# Side-chain swaps in a minibinder against a Salinibacterium HtaA domain

The starting design was a helical minibinder of 88 residues, set against an HtaA domain-containing protein from Salinibacterium, possibly a single domain of it.

Target: MSERTDATVSTPADTKLPGLIWGVKGSFVRYVSGTGGDVRVAEGAASVDGLLFFPLLDQSDFELATARGTIRFGGNVHFSGHFGALDLTLAEPWLESDERGAVISADTGVAGRVPLVALGGAETLLEGEHIVWAEVETRMLPDAAPLFNGVYGTGERFDALTLRVLAR

Starting design: MRRRRNAREISARLARKLRRIAEAASRDDVSSSELRQMLRVLDYGFRVYYYFVFAGLLSEEDAREFYEILQRAYRALFRQYEREEYLQ

Predicted complex (target, then binder):
């Protein structure tokens, strides 16, 4: 981050919270909702119009200059349907970035922490005291396929996501 | 043992219907009305499956076979649901 512009000056009334904003996969969420299933959020997560918000918990292990390390988000979302045949928990998503690239992983309960999607390129924006990576492309990783009962293959494009973290 | 024989018979009948649904759901010409009816059968199939499993009315082999057919039907109907929604 070499400079900030005055065009992004934040005011005391700025209510945007740092976190991860993600729809996961729109067709999956619409199927769950459209077929009598349920989407339940907890632990600080929110759901609005098919988008999920996971609050920022910790970015102390993430180096902004190199975009490497780990950013930890909180919250829990549970998708259920078909009397439990659809049963997916995504909790505490983490951005994990190293020389090979960045992924989002999540705690899925019995299957433990699973890498869900690989992140593509993104535009870096400065908005007040926040750094924002908006519309980050995502593609499903192989270990996530069983979580979706095989309806998606490895490399399937999932919803783009937005990361909002502290500029410090 | 009458309950277990009935559960096996009901499961086998549903499995045959769900197998046909999985095949039919792969067609390009599935209507919205057909899709909704197939989804209701799938939902009922899962409901019956979990009831029989929790009640101990199916052998492990019969339960596994029924579940595999339910999952195939689910995947086929999911893909058709996604296609129809995208085209609408």
């Amino acid at each position: 981050m070499s400079e900030r512009t005055d065009a992004t000056v934040s005011t005391p009334a700025d209510t945007k919270l740092p976190g991860l904003i993600w729809g996961v996969k729109g067709s999956f969420v619409r199927y769950v909702s459209g077929t009598g299933g349920d989407v339940r959020v907890a632990e600080g997560a929110a759901s609005v119009d098919g988008l999920l918000f996971f609050p920022l918990l910790d970015q102390s292990d993430f180096e902004l200059a190199t975009a490497r390390g780990t950013i930890r988000f909180g919250g829990n979302v549970h998708f259920s349907g078909h009397f439990g045949a659809l049963d997916l928990t995504l909790a505490e998503p983490w951005l994990e970035s190293d020389e090979r690239g960045a992924v989002i992983s999540a705690d899925t309960g019995v299957a433990g922490r699973v890498p869900l999607v690989a992140l593509g390129g993104a535009e870096t924006l400065l908005e007040g005291e926040h750094i924002v990576w908006a519309e980050v492309e995502t593609r499903m990783l192989p270990d996530a396929a069983p979580l979706f009962n095989g309806v998606y293959g490895t490399g399937e494009r999932f919803d783009a996501l937005t990361l909002r973290v502290l500029a410090r | 043992m009458r309950r277990r024989r009935n559960a096996r018979e009901i499961s086998a009948r549903l499995a045959r219907k769900l197998r046909r649904i999985a095949e039919a759901a792969s067609r390009d010409d599935v209507s919205s009305s057909e899709l909704r009816q197939m989804l209701r059968v799938l939902d009922y199939g899962f409901r019956v499956y979990y009831y029989f499993v929790f009640a101990g009315l199916l052998s492990e082999e019969d339960a596994r076979e029924f579940y595999e057919i339910l999952q195939r039907a689910y995947r086929a109907l999911f893909r058709q649901y996604e296609r129809e929604e995208y085209l609408q």

All structures and binding effects described here were computed, and none was measured.

The binder rested on its second and third helices. Helix 2 lay mainly along the target loop bearing His82, Phe83 and Ala85. Helix 3 covered the target's helical stretch from Ser27 to Thr35 and its loop from Asn149 to Tyr152. Each round changed the incumbent, the best design so far, and was judged against it.

## Round 1: Asp43Tyr

Asp43, on binder helix 2, hydrogen-bonded to target His82 and leaned on Phe83. Swapping it for tyrosine brought a large predicted loss, and the complex could no longer be modelled with confidence. A bulky ring probably could not reproduce the short carboxylate's bond to the histidine.

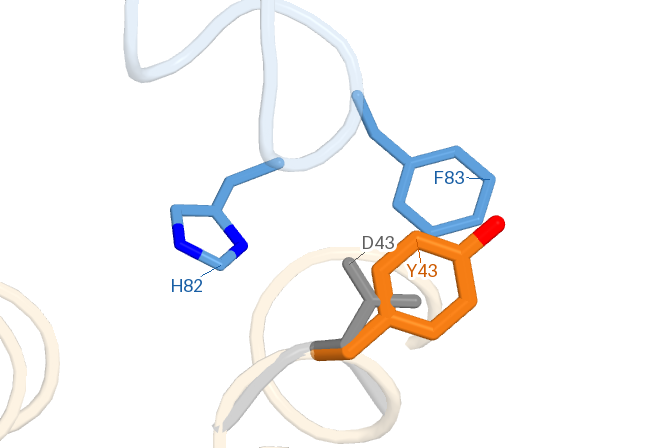
Asp43Tyr, laid onto the earlier pose near His82 and Phe83, with the old side chain gray, the new one orange and target residues blue. Only one of the repeated predictions is pictured each time, with dashes for its possible hydrogen bonds; the text goes by what most predictions agree on, which may be fewer bonds.

## Round 2: Tyr81Phe

On binder helix 3, Tyr81 lay against target Tyr31 and Thr35. Removing its hydroxyl caused a large predicted loss. No reliable binding arrangement emerged, and the original contacts did not explain such sensitivity.

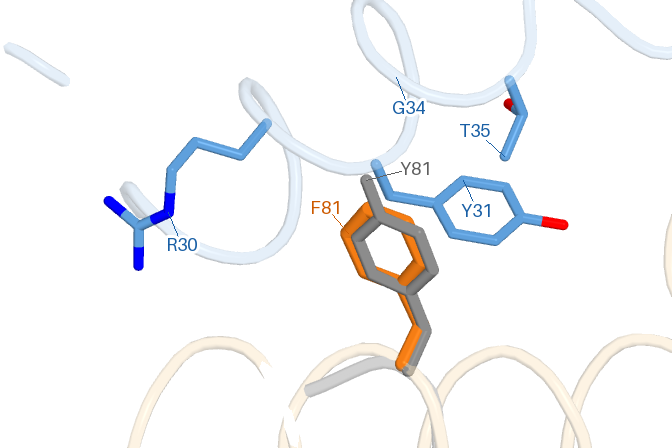
Tyr81Phe with target Arg30, Tyr31, Gly34 and Thr35.

## Round 3: Arg79Ala

The binder's Arg79, on helix 3, only grazed target Gly150 and Val151. Cutting it back to alanine gave a large predicted loss and left the binder's placement uncertain. Its charge or reach may have mattered more than those light contacts suggested.

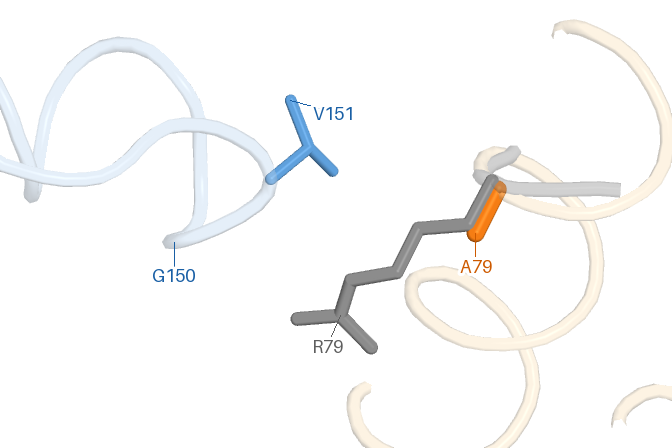
Arg79Ala beside target Gly150 and Val151.

## Round 4: Phe78Met

Phe78 projected from binder helix 3 into a hydrophobic patch of target Phe28, Tyr31, Val151 and Tyr152. With methionine there, the predicted loss was large and the docking unreliable. A flexible, unbranched chain may have given the patch too little defined shape to fit against.

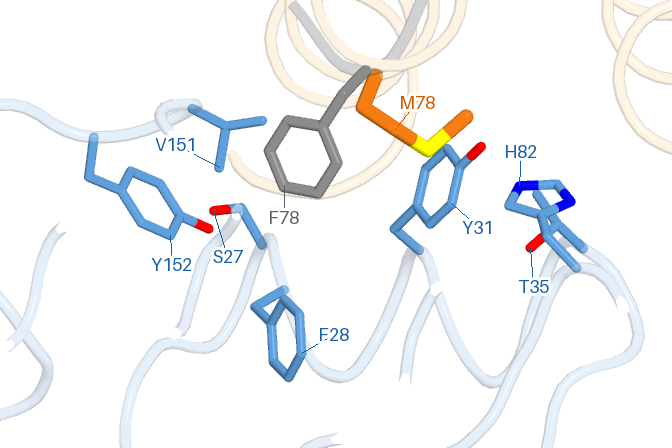
Phe78Met, laid onto the earlier pose among target residues including Phe28, Tyr31, Val151 and Tyr152.

## Round 5: Glu85Arg

Near the end of binder helix 3, Glu85 formed a salt bridge with target Arg30. Reversing the charge produced a predicted loss, with no trustworthy pose. The likely cause was that an attractive pair had become two positive side chains facing each other.

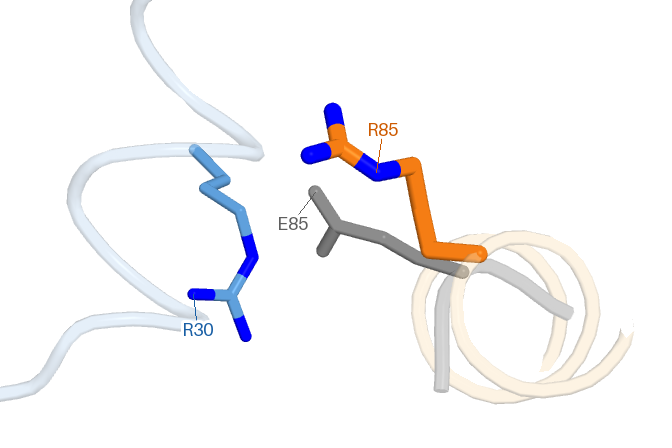
Glu85Arg opposite target Arg30.

## Round 6: Leu42Arg

Leu42, on binder helix 2, sat against target His82. Arginine led to a large predicted loss, and the model found no convincing way to seat the binder. A long, charged group was probably hard to accommodate where a compact nonpolar one had covered the histidine. The starting design remained the incumbent.

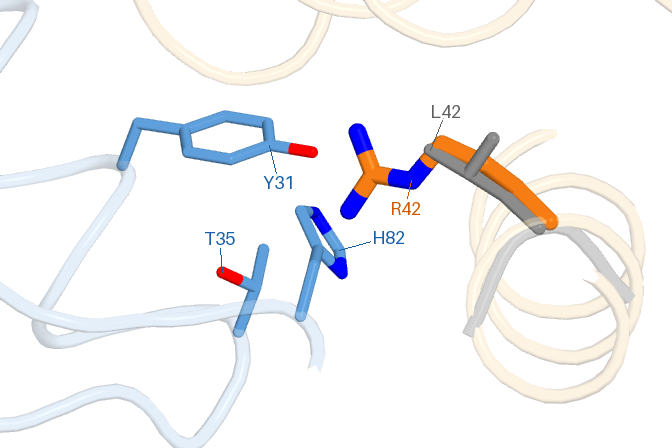
Leu42Arg, laid onto the earlier pose near target Tyr31, Thr35 and His82.

## Round 7: Tyr50Asn

Farther along binder helix 2, Tyr50 touched target Phe83 and hydrogen-bonded to the backbone of Ala85. Asparagine delivered a predicted gain and was carried forward. It bonded to the backbone of Phe83 instead, suggesting that a short polar group suited the exposed peptide groups of this loop.

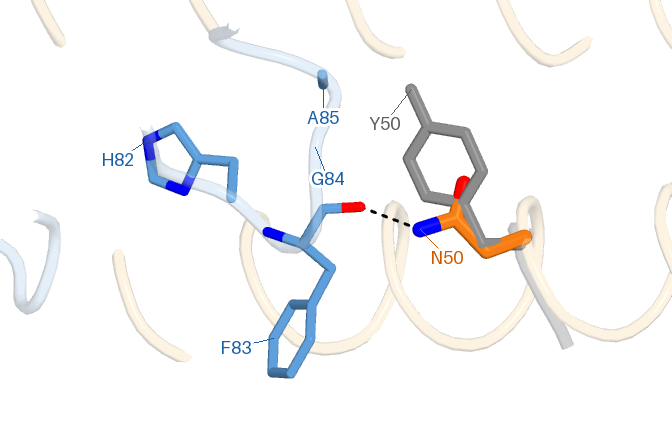
Tyr50Asn beside the target segment from His82 to Ala85.

## Round 8: Phe78Leu

This swap put leucine in place of the binder's Phe78, which contacted target Phe28, Tyr31, Val151 and Tyr152. The result was a predicted gain, and the variant became the incumbent.

Leu78 retained only Tyr31 and Val151, but neighboring binder Arg79 now lay on Val151 and Tyr152 and formed a salt bridge with target Glu156. The smaller residue may have let the helix settle differently. Leucine's branching could explain why it fared better than methionine, although methionine had been tried before Asn50 was present.

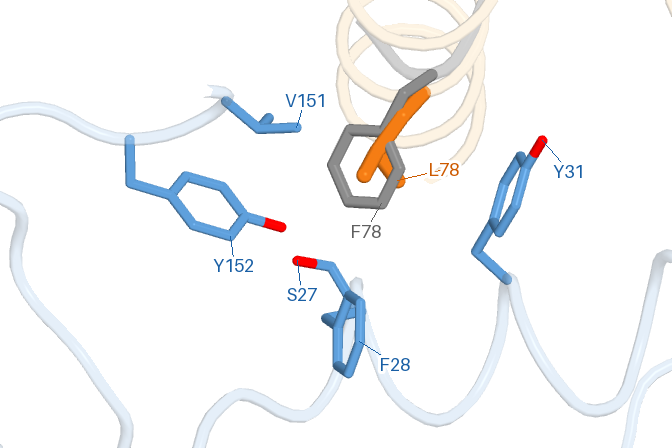
Phe78Leu with target Ser27, Phe28, Tyr31, Val151 and Tyr152.

## Round 9: Tyr86Glu

The binder's Tyr86, at the end of helix 3, had no lasting contact with the target. Glutamate gave a predicted gain and joined the incumbent. It made no persistent contact either, so the interface offered no direct explanation.

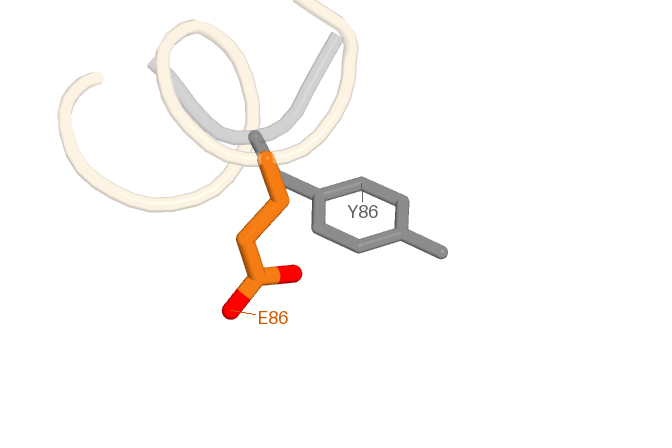
Tyr86Glu, with no target residue close enough to be drawn.

## Round 10: Tyr67Gly

Tyr67, early in binder helix 3, rested on target Ala85. Replacing it with glycine left predicted binding essentially unchanged. The contact disappeared, so it had probably contributed little. The incumbent kept its tyrosine.

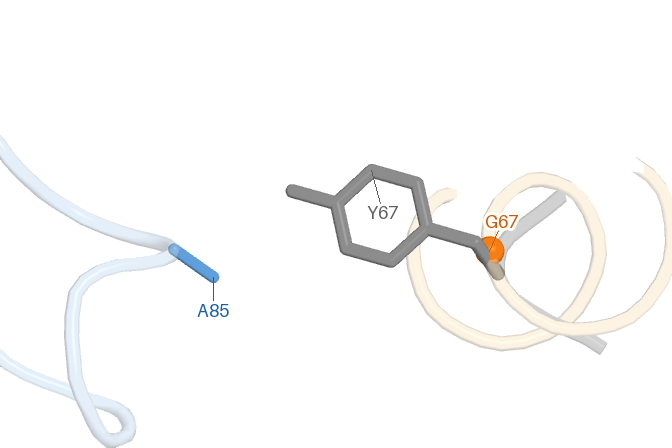
Tyr67Gly near target Ala85.

## Round 11: Glu23Asp + Glu82Ile

Glu23, on binder helix 1, lay outside the interface, while Glu82 on helix 3 by now hydrogen-bonded to target Ser27 and Tyr152. Together the swaps gave a large predicted loss.

Asp23 stayed clear of the target. Ile82 touched both former partners but could not bond to their hydroxyls. Binder Tyr74 also lost target Val151, and binder Arg75 lost Gly150 and its bond to the Asn149 backbone, though it still touched that residue. The missing bonds were a plausible cause, but neither swap was tested alone.

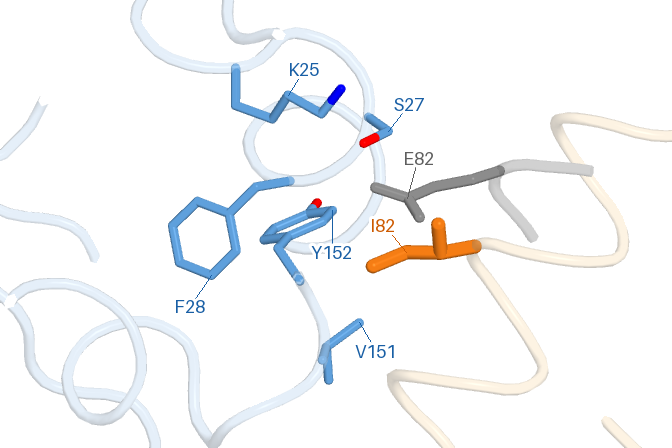
Glu82Ile among target residues including Lys25, Ser27 and Tyr152.

## Round 12: Tyr74Met

From binder helix 3, Tyr74 reached target Tyr31, His82, Leu86, Asn149 and Val151, linking separate parts of the site. A large predicted loss followed its swap to methionine.

Met74 kept all those partners except Val151. Elsewhere, binder Arg75 lost its bond to the Asn149 backbone, and binder Arg79 and Glu82 loosened their hold on target Tyr152. New contacts, including a hydrogen bond from binder Gln71 to Asn149, did not compensate. The rigid ring had probably helped position the whole helix.

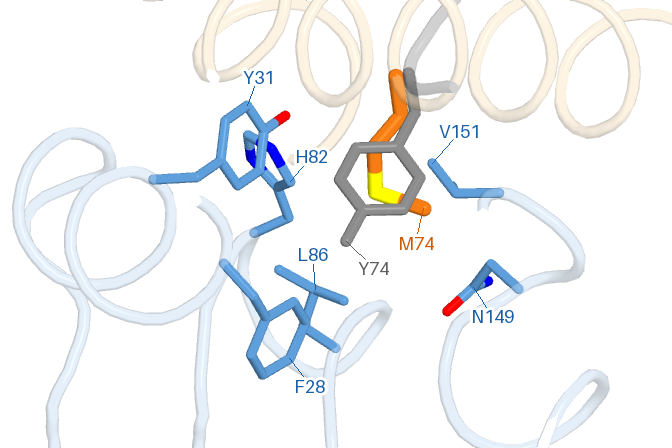
Tyr74Met surrounded by target Phe28, Tyr31, His82, Leu86, Asn149 and Val151.

## Round 13: Tyr81Asn

In the incumbent, binder Tyr81 leaned on target Tyr31. Asparagine in its place meant a large predicted loss. It still touched Tyr31 and added a hydrogen bond to the Ser27 backbone, while binder Arg79 slipped off target Tyr152. The new bond apparently could not replace a broad aromatic surface.

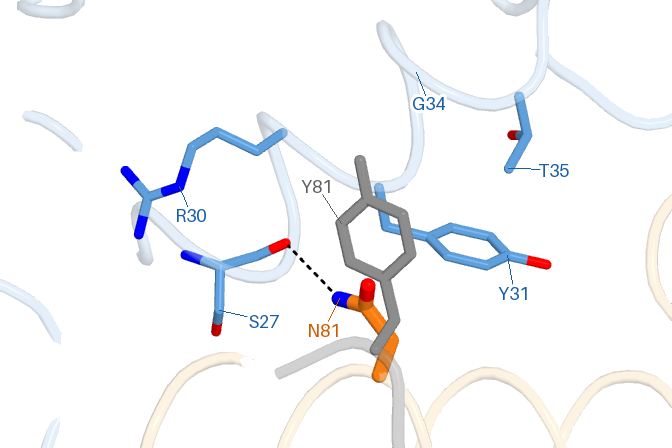
Tyr81Asn beside target Ser27, Arg30, Tyr31, Gly34 and Thr35.

## Round 14: Tyr74Val

Valine replaced binder Tyr74, the ring spanning target Tyr31, His82, Leu86, Asn149 and Val151. The predicted loss was large. Val74 reached only Tyr31, and binder Arg75 again lost its bond to the Asn149 backbone, although binder Glu82 gained a salt bridge with target Lys25. Taken with methionine, this suggested that the position needed a ring's size and shape as well as hydrophobicity.

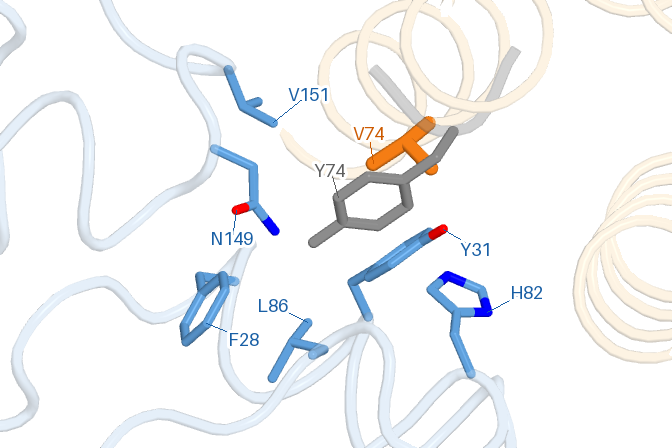
Tyr74Val with target Phe28, Tyr31, His82, Leu86, Asn149 and Val151.

## Round 15: Asn50Leu

Binder Asn50 rested on target Phe83, its earlier backbone bond no longer evident. Exchanging it for leucine caused a large predicted loss. Leu50 touched the same residue, so the contacts did not account for the difference. Tyrosine and asparagine could both hydrogen-bond to this loop, and a wholly nonpolar group may have suited it poorly.

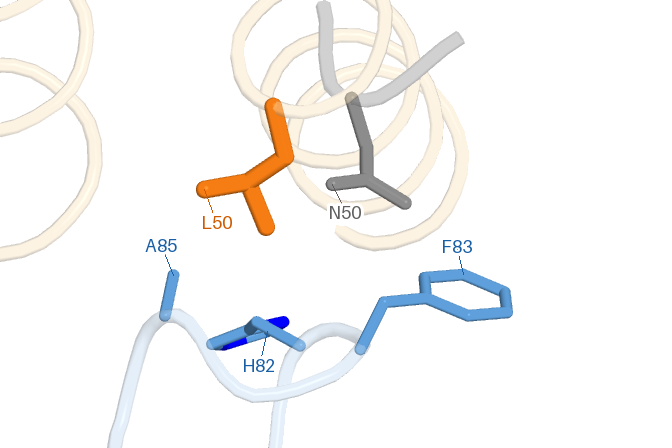
Asn50Leu near target His82, Phe83 and Ala85.

## Round 16: Tyr67Phe + Glu82Asp

Both swaps fell on binder helix 3, where Tyr67 touched target Ala85 and Glu82 bonded to target Ser27 and Tyr152. The pair produced a large predicted loss, with no dependable model of the complex. Since position 67 had tolerated glycine, the shortened carboxylate was the likelier cause, perhaps falling short of the hydroxyls. The pairing left that unproven.

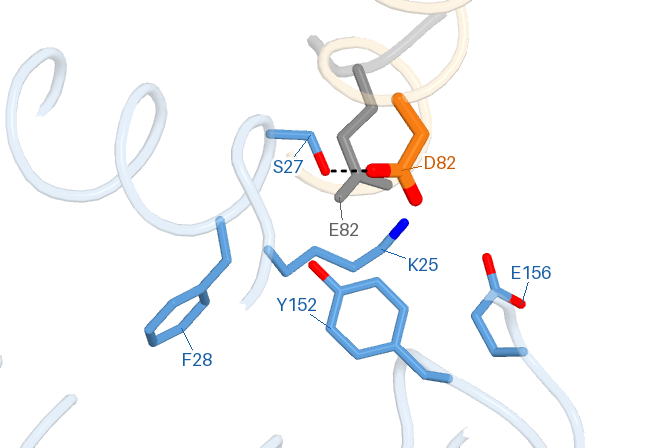
Glu82Asp with target Lys25, Ser27, Phe28, Tyr152 and Glu156.

## Round 17: Asp29Glu + Tyr81Phe

Asp29 sat in a binder loop with no stable target contact, and binder Tyr81 lay on target Tyr31. The combination yielded a predicted gain, and both swaps were kept.

Glu29 stayed off the target. Phe81 contacted Arg30 as well as Tyr31, and binder Asp43 fitted more closely against target His82. Tyr81Phe alone had given a large predicted loss in the starting design, so its effect apparently depended on the intervening swaps or on Glu29. Neither member of the pair could be credited separately.

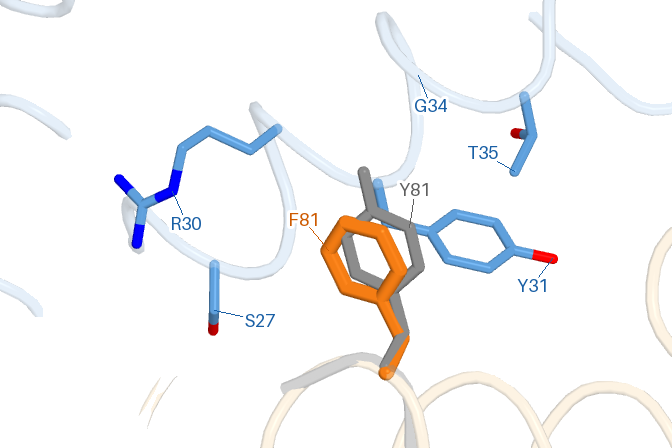
Tyr81Phe with target Ser27, Arg30, Tyr31, Gly34 and Thr35.

## The resulting design

The best design overall carried Asp29Glu + Tyr50Asn + Phe78Leu + Tyr81Phe + Tyr86Glu. It showed a large predicted gain over the start, and its interface was modelled with confidence.

Final design: MRRRRNAREISARLARKLRRIAEAASRDEVSSSELRQMLRVLDYGFRVYNYFVFAGLLSEEDAREFYEILQRAYRALLRQFEREEELQ

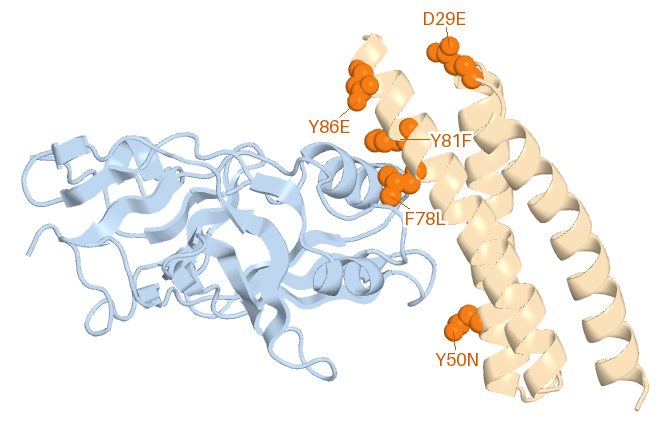
The final complex, with the target pale blue, the binder pale orange and the side chains that differ from the start shown as orange spheres.

## What the predictions favored for this target

The predictions favored a nonpolar center on binder helix 3. Tyrosine at 74 bridged the target's Tyr31, His82 and Val151, and neither methionine nor valine could replace it. Position 78 did best with leucine against Tyr31 and Val151. Position 81 favored an aromatic ring over Tyr31, with the choice of ring depending on the rest of the sequence.

Around that center, they favored matched polar partners. Binder Arg75 bonded to the target's Asn149 backbone, Arg79 paired with target Glu156, and Glu85 with target Arg30. Binder Glu82 reached the hydroxyls of Ser27 and Tyr152, though its importance was inferred only from paired swaps.

On helix 2, the preferred residues were a nonpolar Leu42 and a hydrogen-bonding Asp43 at target His82, and a small polar Asn50 beside target Phe83. Binder Leu39, Phe46 and Arg47 also lined the interface but were never varied, while Tyr67 appeared dispensable.

The predictions argued against positive charge at binder positions 42 and 85, a bulky ring at 43, leucine at 50, methionine at 78 and truncation of Arg79. They also discouraged judging a swap by its own contacts alone: Leu78 touched less of the target than phenylalanine had, yet gave a predicted gain as its neighbor engaged.